Designing a nanobody against a RelE/StbE family toxin

The target is a bacterial addiction module toxin of the RelE/StbE family, and the site poses a problem of mixed chemistry. Its helices and strands present greasy side chains close to charged ones. A binder has to cover the former while leaving the latter either a partner or access to water.

The target sequence: MFQIVASTKFLKDLKLLKKRSRADFDLLEAFITKLSISGHEGVDKKHRPHKLKGEYSGYWECHVKPDLLLIWNENSEILLLELVRTGTHSDLF

The starting binder, a 115-residue nanobody: QLQLVESGGGLVQAGGSMRLSCAASRNSDYLYMGWHRQAPGKQRELVAKIFLSVPIYADSVKGRFTISRDNTKNTVYLQMNSLKVEDTAVYYCAAYDLDTLEEYWGQGTQVTVSS

A model of the two together, with the target as the first chain:
């Protein structure tokens, strides 16, 4: 079980997501709940979890759905997940 | 203005149990709802919170306290079992409202554990 924190940018991303689509907000909430159990190792391969390069080098990214992304940092030594960004490709990149 | 109303505090013997409730005055999507406590002469500390749907506990209460939430009522509960004298504190409800991006606090409820 991971402890969870969120960046200030993630909070704004989440508010925007909720405004755009309640269904996507609910999907993301459920996804984060599962992520808190095992981190990236518990993410189904269909979500294509991978580490990012460039600006977010070393952070994890996956596709909650085709154009709904989640970016997080994971420290397994202290069992900490940092929620960094969420949204569409256009929102994040 | 969001108001958080705590209830359920009081006096209890060590080894006993107590349940706290906190009701939010309006429906919202809360990033978290939970409980902090402050003993005399100490800094306020996290006890437990539900972050989105994930319960998070301070190490000092893990295994003894259980946090839960009823989203239809915007109410969070703290079940406190195996209470110790060092659990004596004022317990404050806190919530982070995603619509306002602000943290709100209740007035606090006293929990006193006698030996």
């Amino acid at each position: 079980m991971f402890q969870i924190v969120a960046s200030t940018k993630f909070l704004k991303d989440l508010k925007l997501l909720k405004k755009r689509s309640r269904a996507d907000f609910d999907l993301l909430e459920a996804f984060i709940t599962k992520l808190s159990i095992s981190g990236h190792e518990g993410v189904d391969k269909k979500h294509r979890p991978h580490k990012l390069k460039g600006e977010y080098s070393g952070y994890w990214e996956c596709h909650v759905k085709p154009d709904l992304l989640l970016i997080w940092n994971e420290n397994s030594e202290i069992l900490l997940l940092e929620l960094v960004r969420t949204g569409t490709h256009s929102d994040l990149f | 203005q969001l108001q958080l109303v705590e209830s359920g505090g009081g006096l209890v013997q060590a080894g006993g149990s107590m349940r706290l409730s906190c009701a939010a005055s309006r429906n919202s999507d809360y990033l978290y709802m939970g409980w902090h406590r402050q003993a005399p002469g100490k800094q306020r500390e996290l006890v437990a919170k539900i972050f989105l749907s994930v319960p998070i506990y301070a190490d000092s209460v893990k295994g003894r306290f259980t946090i839960s939430r009823d989203n239809t009522k915007n109410t969070v509960y703290l079940q406190m079992n195996s209470l110790k004298v060092e659990d004596t504190a004022v317990y404050y409800c806190a919530a982070y409202d995603l619509d306002t991006l602000e943290e709100y606090w209740g007035q606090g409820t006293q929990v006193t554990v006698s030996s």

All the structures and binding effects here come from computation rather than measurement. Residues are numbered sequentially along each chain, not by an antibody scheme. Each trial mutates the incumbent, the best design so far, within its binding loops (CDR1 to CDR3).

Trial 1. Does L98I give the binder better affinity than the starting design has? Binder L98, in CDR3, rests against target L14 and F25. Result: yes, predicted affinity is better, and L98I is carried forward. Isoleucine keeps both contacts and adds target K15. Moving the branch nearer the backbone probably fits this helical surface more closely, with no loss of hydrophobic character.

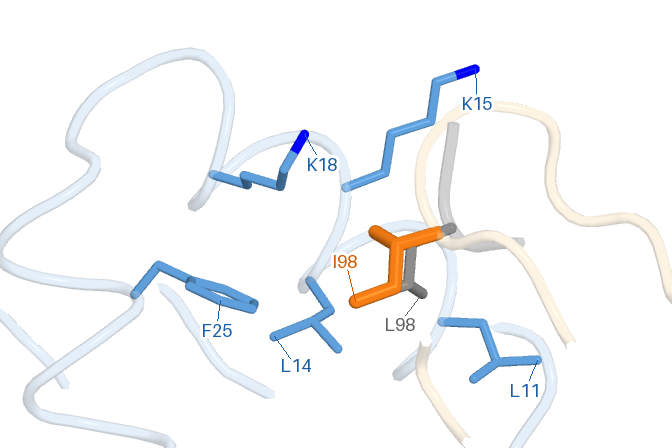
L98I beside target L11, L14, K15, K18 and F25, with the old side chain gray, the new one orange and target residues blue. Only one of the repeated predictions is pictured each time, with dashes for its possible hydrogen bonds; the text follows the consensus of the predictions, so the two can differ.

Trial 2. How does L52Y/Y96F affect affinity? Binder L52, in CDR2, touches target E29 and I32, while Y96, in CDR3, touches target L11. Result: predicted affinity increases, and both mutations join the incumbent. Y52 keeps the old partners, reaches target L14, F25 and L28, and hydrogen-bonds to the F25 backbone. F96 still meets L11. Other contacts rearrange, with binder L31 moving from target L11 to L14. The tyrosine's reach is a tempting explanation, but this trial cannot divide the credit.

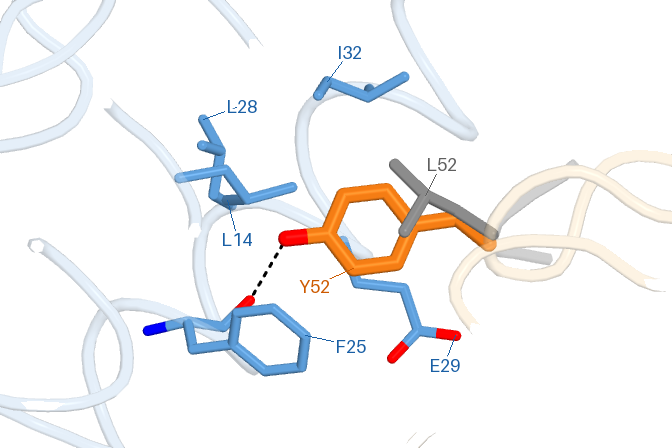
L52Y among target L14, F25, L28, E29 and I32.

Trial 3. What verdict would you give Y52R? Binder Y52 spans target L14, F25, L28, E29 and I32 and bonds to the F25 backbone. Result: unfavourable; predicted binding goes down sharply. The variant cannot be placed reliably on the target. Arginine could in principle pair with E29, but a flexible, charged side chain is probably a poor substitute for a ring in such hydrophobic surroundings.

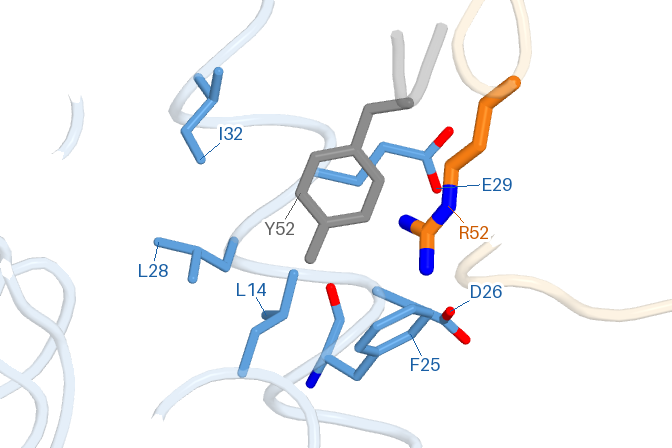
Y52R overlaid on the incumbent's placement, with target L14, F25, D26, L28, E29 and I32.

Trial 4. Does S53N improve on the incumbent's affinity? Binder S53, in CDR2, lies against target E29. Result: no, predicted affinity is much poorer. Asparagine makes a hydrogen bond to E29, so the contacts do not explain the loss. The position may simply suit a smaller side chain.

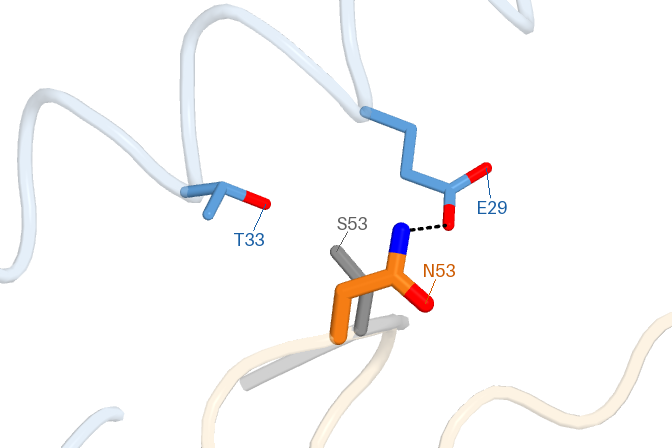
S53N next to target E29 and T33.

Trial 5. What effect does L101Q have on affinity? Binder L101, in CDR3, lies along target L11, K12 and K15. Result: no discernible effect is predicted, and the incumbent keeps leucine. Glutamine holds the same contacts and adds a hydrogen bond to the L11 backbone. That bond may only repay the cost of taking an amide out of water.

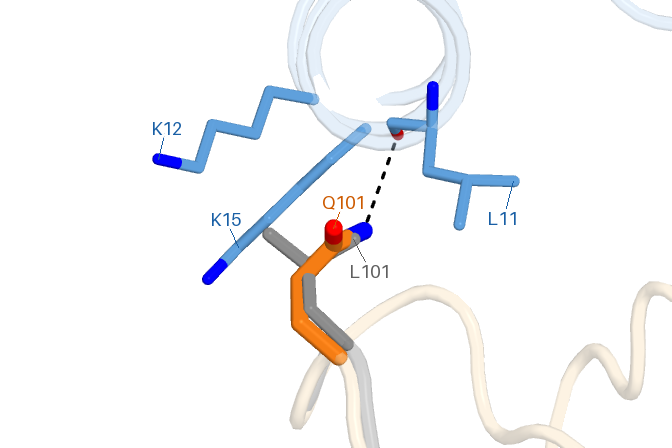
L101Q alongside target L11, K12 and K15.

Trial 6. How would you judge D29Q/Y57T for binding? Binder D29, in CDR1, forms salt bridges with target K18 and R22, and Y57, in CDR2, has a backbone hydrogen bond to target Q3. Result: unfavourable; computed binding falls a long way. Neither new residue holds a steady contact, and the binder shifts, losing some packing against target I4, L14 and S36. Removing the charge is a plausible cause, though either mutation could contribute.

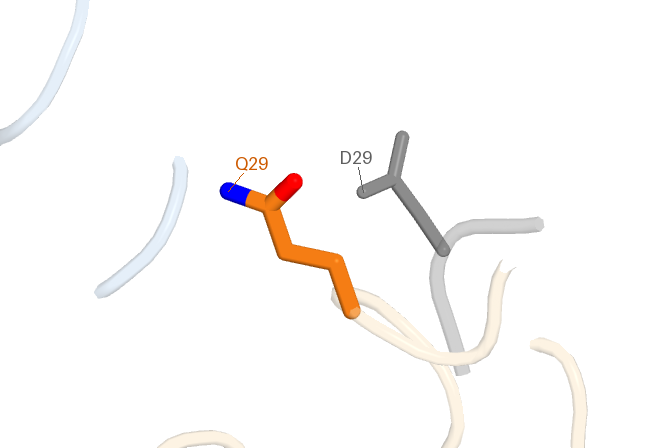
D29Q, with the old binder overlaid on the variant's placement.

Trial 7. Does S53Y give better affinity than the incumbent has? The small binder serine sits next to Y52 and touches target E29. Result: no, modelled affinity is far poorer. The new tyrosine still touches E29, but binder Y52 loses its bond to the target F25 backbone and its contact with L28, and binder L31 leaves target L14. Bulk here appears to disturb the neighbours, and both larger replacements for serine fare badly.

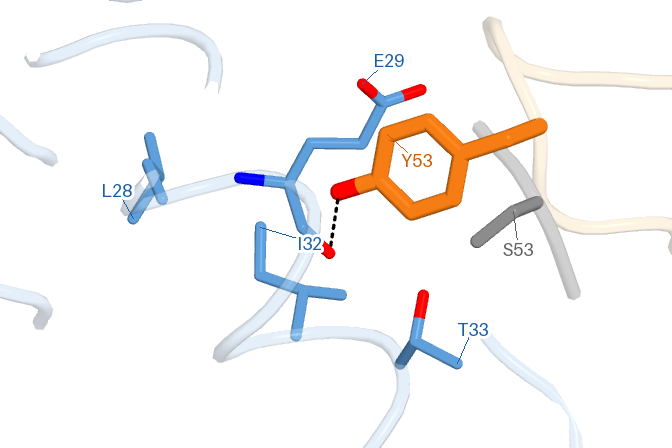
S53Y with target L28, E29, I32 and T33.

Trial 8. What does D99S do to affinity? Binder D99, in CDR3, makes a salt bridge with target K18 and a backbone hydrogen bond to target K15. Result: predicted affinity decreases greatly. No trustworthy bound arrangement emerges. Serine retains the backbone but has no charge to offer K18, which suggests that the salt bridge matters.

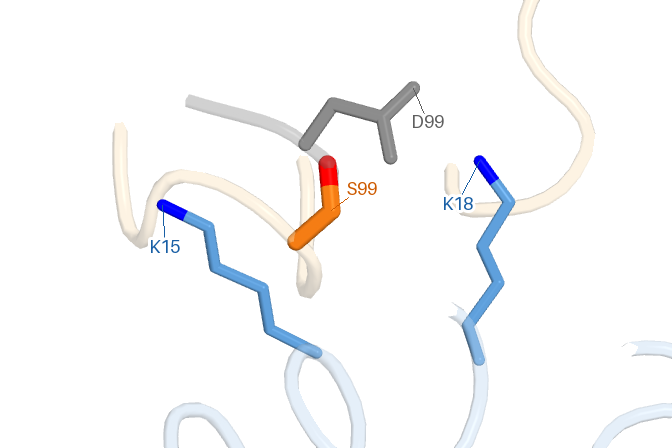
D99S overlaid on the incumbent's placement, with target K15 and K18.

Trial 9. What is your verdict on F96V? The ring of binder F96 leans on target L11. Result: unfavourable; predicted binding goes down. Valine makes no lasting contact with the target, presumably because it is too short. Binder L31 and F51 now touch L11, but apparently do not make up for the ring.

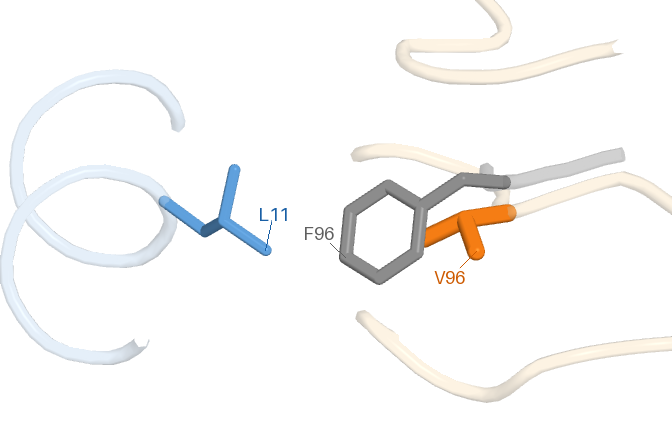
F96V and target L11.

Trial 10. Does L101N raise affinity above the incumbent's? Binder L101 covers target L11, K12 and K15. Result: no, affinity is predicted to be much poorer. The variant's position on the target is too uncertain to assign contacts. Since glutamine is tolerated here, polarity alone is an unlikely cause. Asparagine is one methylene shorter and may put its amide where leucine and glutamine supply nonpolar packing.

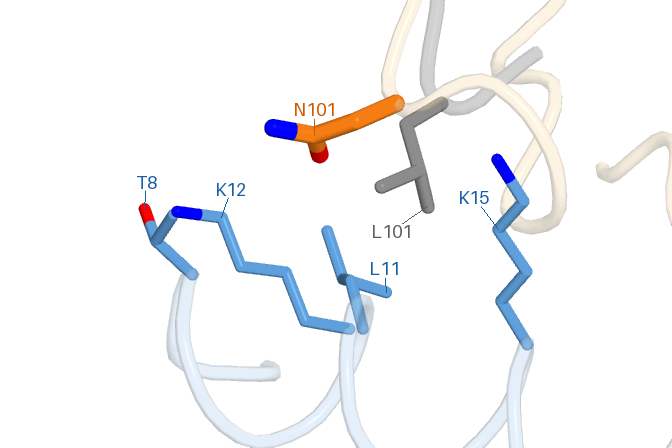
L101N overlaid on the incumbent's placement, with target T8, L11, K12 and K15.

Trial 11. How does affinity respond to F51I/Y52S? In CDR2, binder F51 meets target strand residues I4, A6 and L83, while Y52 covers the helical patch around target F25. Result: computed affinity decreases steeply. The complex cannot be modelled with confidence. Losing adjacent rings probably strips away much of the loop's packing surface, although their separate shares are unknown.

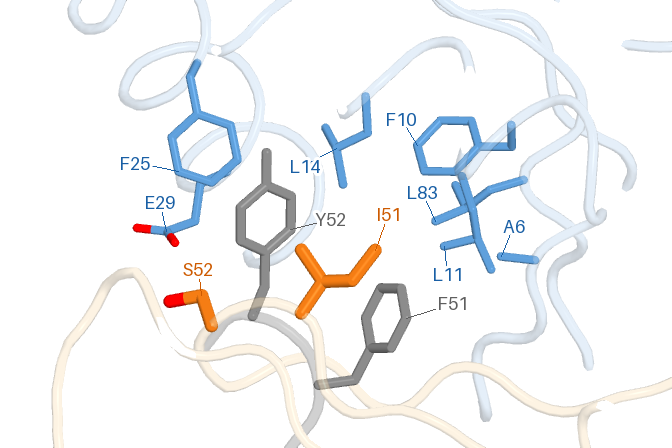
F51I/Y52S with target A6, F10, L11, L14, F25, E29 and L83.

Trial 12. What verdict does Y52I/F96T earn? Binder Y52 stretches from target L14 to I32, and F96 touches target L11. Result: unfavourable; modelled binding goes down. I52 touches only target E29, and T96 has no stable partner. Binder S53 and V54 also lose their packing with target E29 and T33, respectively. Both replacements seem to lack reach, but neither can be blamed alone.

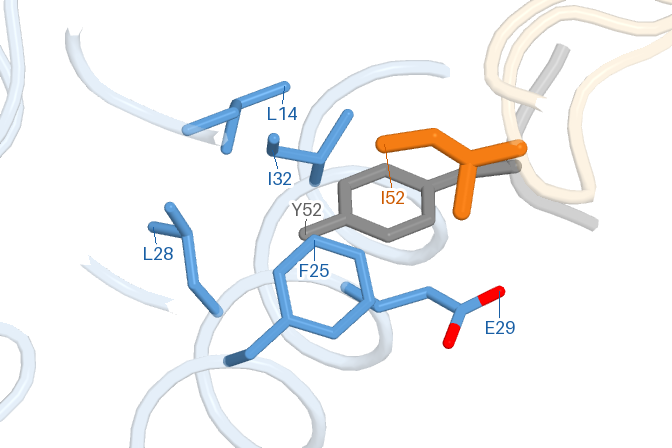
Y52I with target L14, F25, L28, E29 and I32.

Trial 13. Does I56Y give the binder better affinity than the incumbent has? Binder I56, in CDR2, sits against target strand residue I4. Result: yes, predicted affinity is better, and I56Y is carried forward. Tyrosine lies against target Q3 instead, and binder K49 gains a hydrogen bond to the I4 backbone. Binder Y57 gives up its backbone bond to Q3, and S53 its packing with target E29. The new arrangement along the strand seems to outweigh those losses.

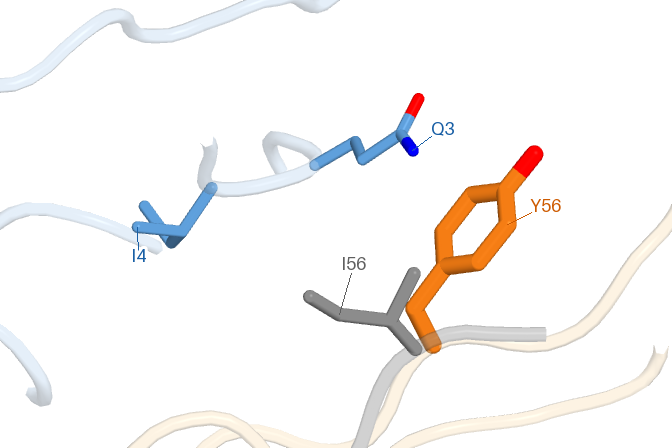
I56Y beside target Q3 and I4.

Trial 14. What is the effect of F96L on affinity? Binder F96 still rests on target L11 in the new incumbent. Result: predicted affinity decreases. Leucine also reaches L11, so no missing contact accounts for the drop. Taken with F96V, this suggests that a broad, flat ring fits better than a branched aliphatic side chain.

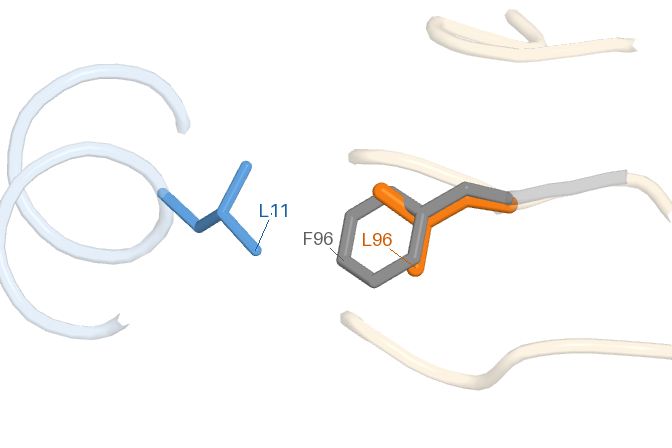
F96L and target L11.

Trial 15. How would you rate D29Q on its own? Binder D29 touches target K18 and pairs its charge with both K18 and R22. Result: unfavourable; predicted binding drops heavily. Glutamine finds no steady partner. Binder Y30 picks up target K18 and F25, while binder K49 loses its bond to target I4. D29Q is thus damaging even without Y57T, most likely because a neutral amide cannot replace the salt bridges.

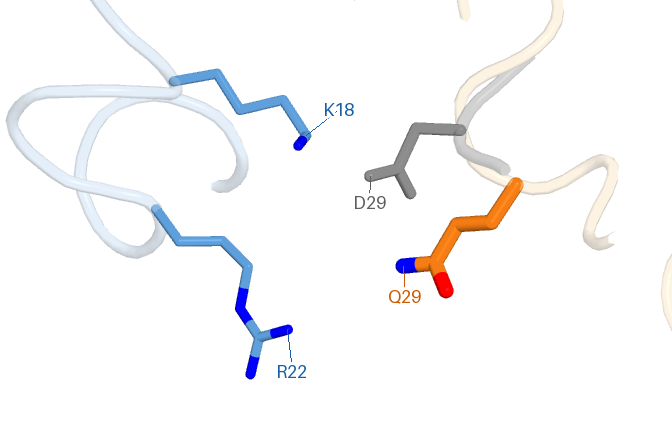
D29Q with target K18 and R22.

Trial 16. Does Y52T/F96V improve affinity? Binder Y52 contacts target L14, F25, E29 and I32 and bonds to the F25 backbone, while F96 meets target L11. Result: no, computed affinity is far poorer. T52 retains only E29, and V96 has no consistent contact. The binder shifts, bringing its Y32 onto target A6 and L11 but losing the hydrogen bonds from its K49 and S53. Smaller side chains probably cannot support the earlier arrangement, though the effect of Y52T alone is untested.

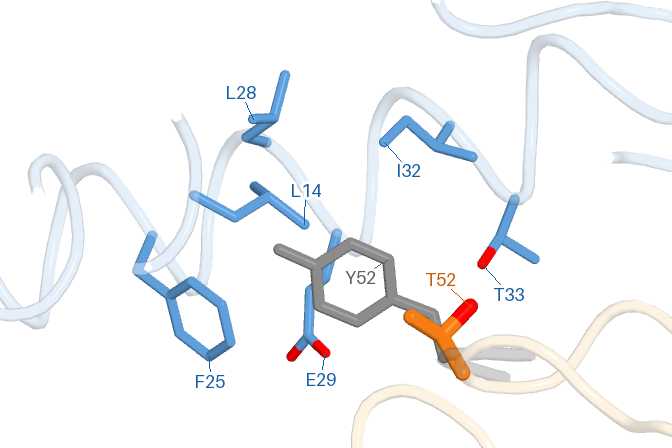
Y52T with target L14, F25, L28, E29, I32 and T33.

Trial 17. How does L31I affect affinity? Binder L31, in CDR1, touches target L14. Result: there is no discernible change in predicted affinity, so leucine stays. Isoleucine keeps the L14 contact, and binder I98 gains one with target L11. Either isomer seems to supply enough hydrophobic surface here.

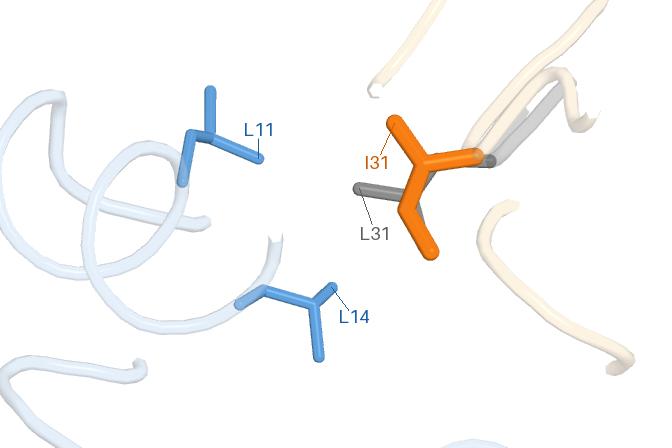
L31I near target L11 and L14.

The best design overall is the incumbent from trial 13, carrying L52Y/I56Y/Y96F/L98I. It is predicted to bind far better than the start, and its interface is modelled with confidence.

Its sequence: QLQLVESGGGLVQAGGSMRLSCAASRNSDYLYMGWHRQAPGKQRELVAKIFYSVPYYADSVKGRFTISRDNTKNTVYLQMNSLKVEDTAVYYCAAFDIDTLEEYWGQGTQVTVSS

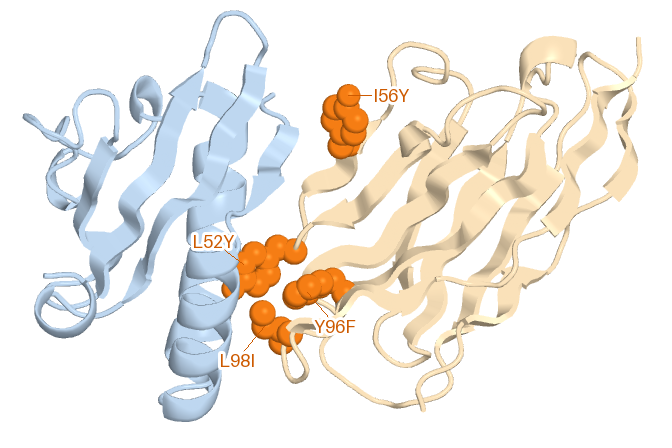
The whole final complex, with the target pale blue, the binder pale orange and side chains that differ from the start as orange spheres.

What does this target want from a binder? The predictions favour aromatic rings over its hydrophobic surface. Binder Y52 spans the helical patch and bonds to the target backbone, and every variant that replaces it fares worse. F96 suits target L11 better than leucine or valine does. Along the strands, tyrosine is preferred to isoleucine at binder position 56, while F51 and V54 supply packing, though neither is tested alone. Isoleucine is favoured over leucine at binder position 98, but the two are about equal at 31.

The predictions also favour aspartates at binder positions 29 and 99, facing the basic patch of target K18 and R22. Position 53 does best with the small serine, and 101 accepts leucine or glutamine. The changes to avoid, judging by predicted affinity, are neutralising either aspartate, enlarging S53, placing arginine at 52 or asparagine at 101, and trading the interface rings for smaller side chains.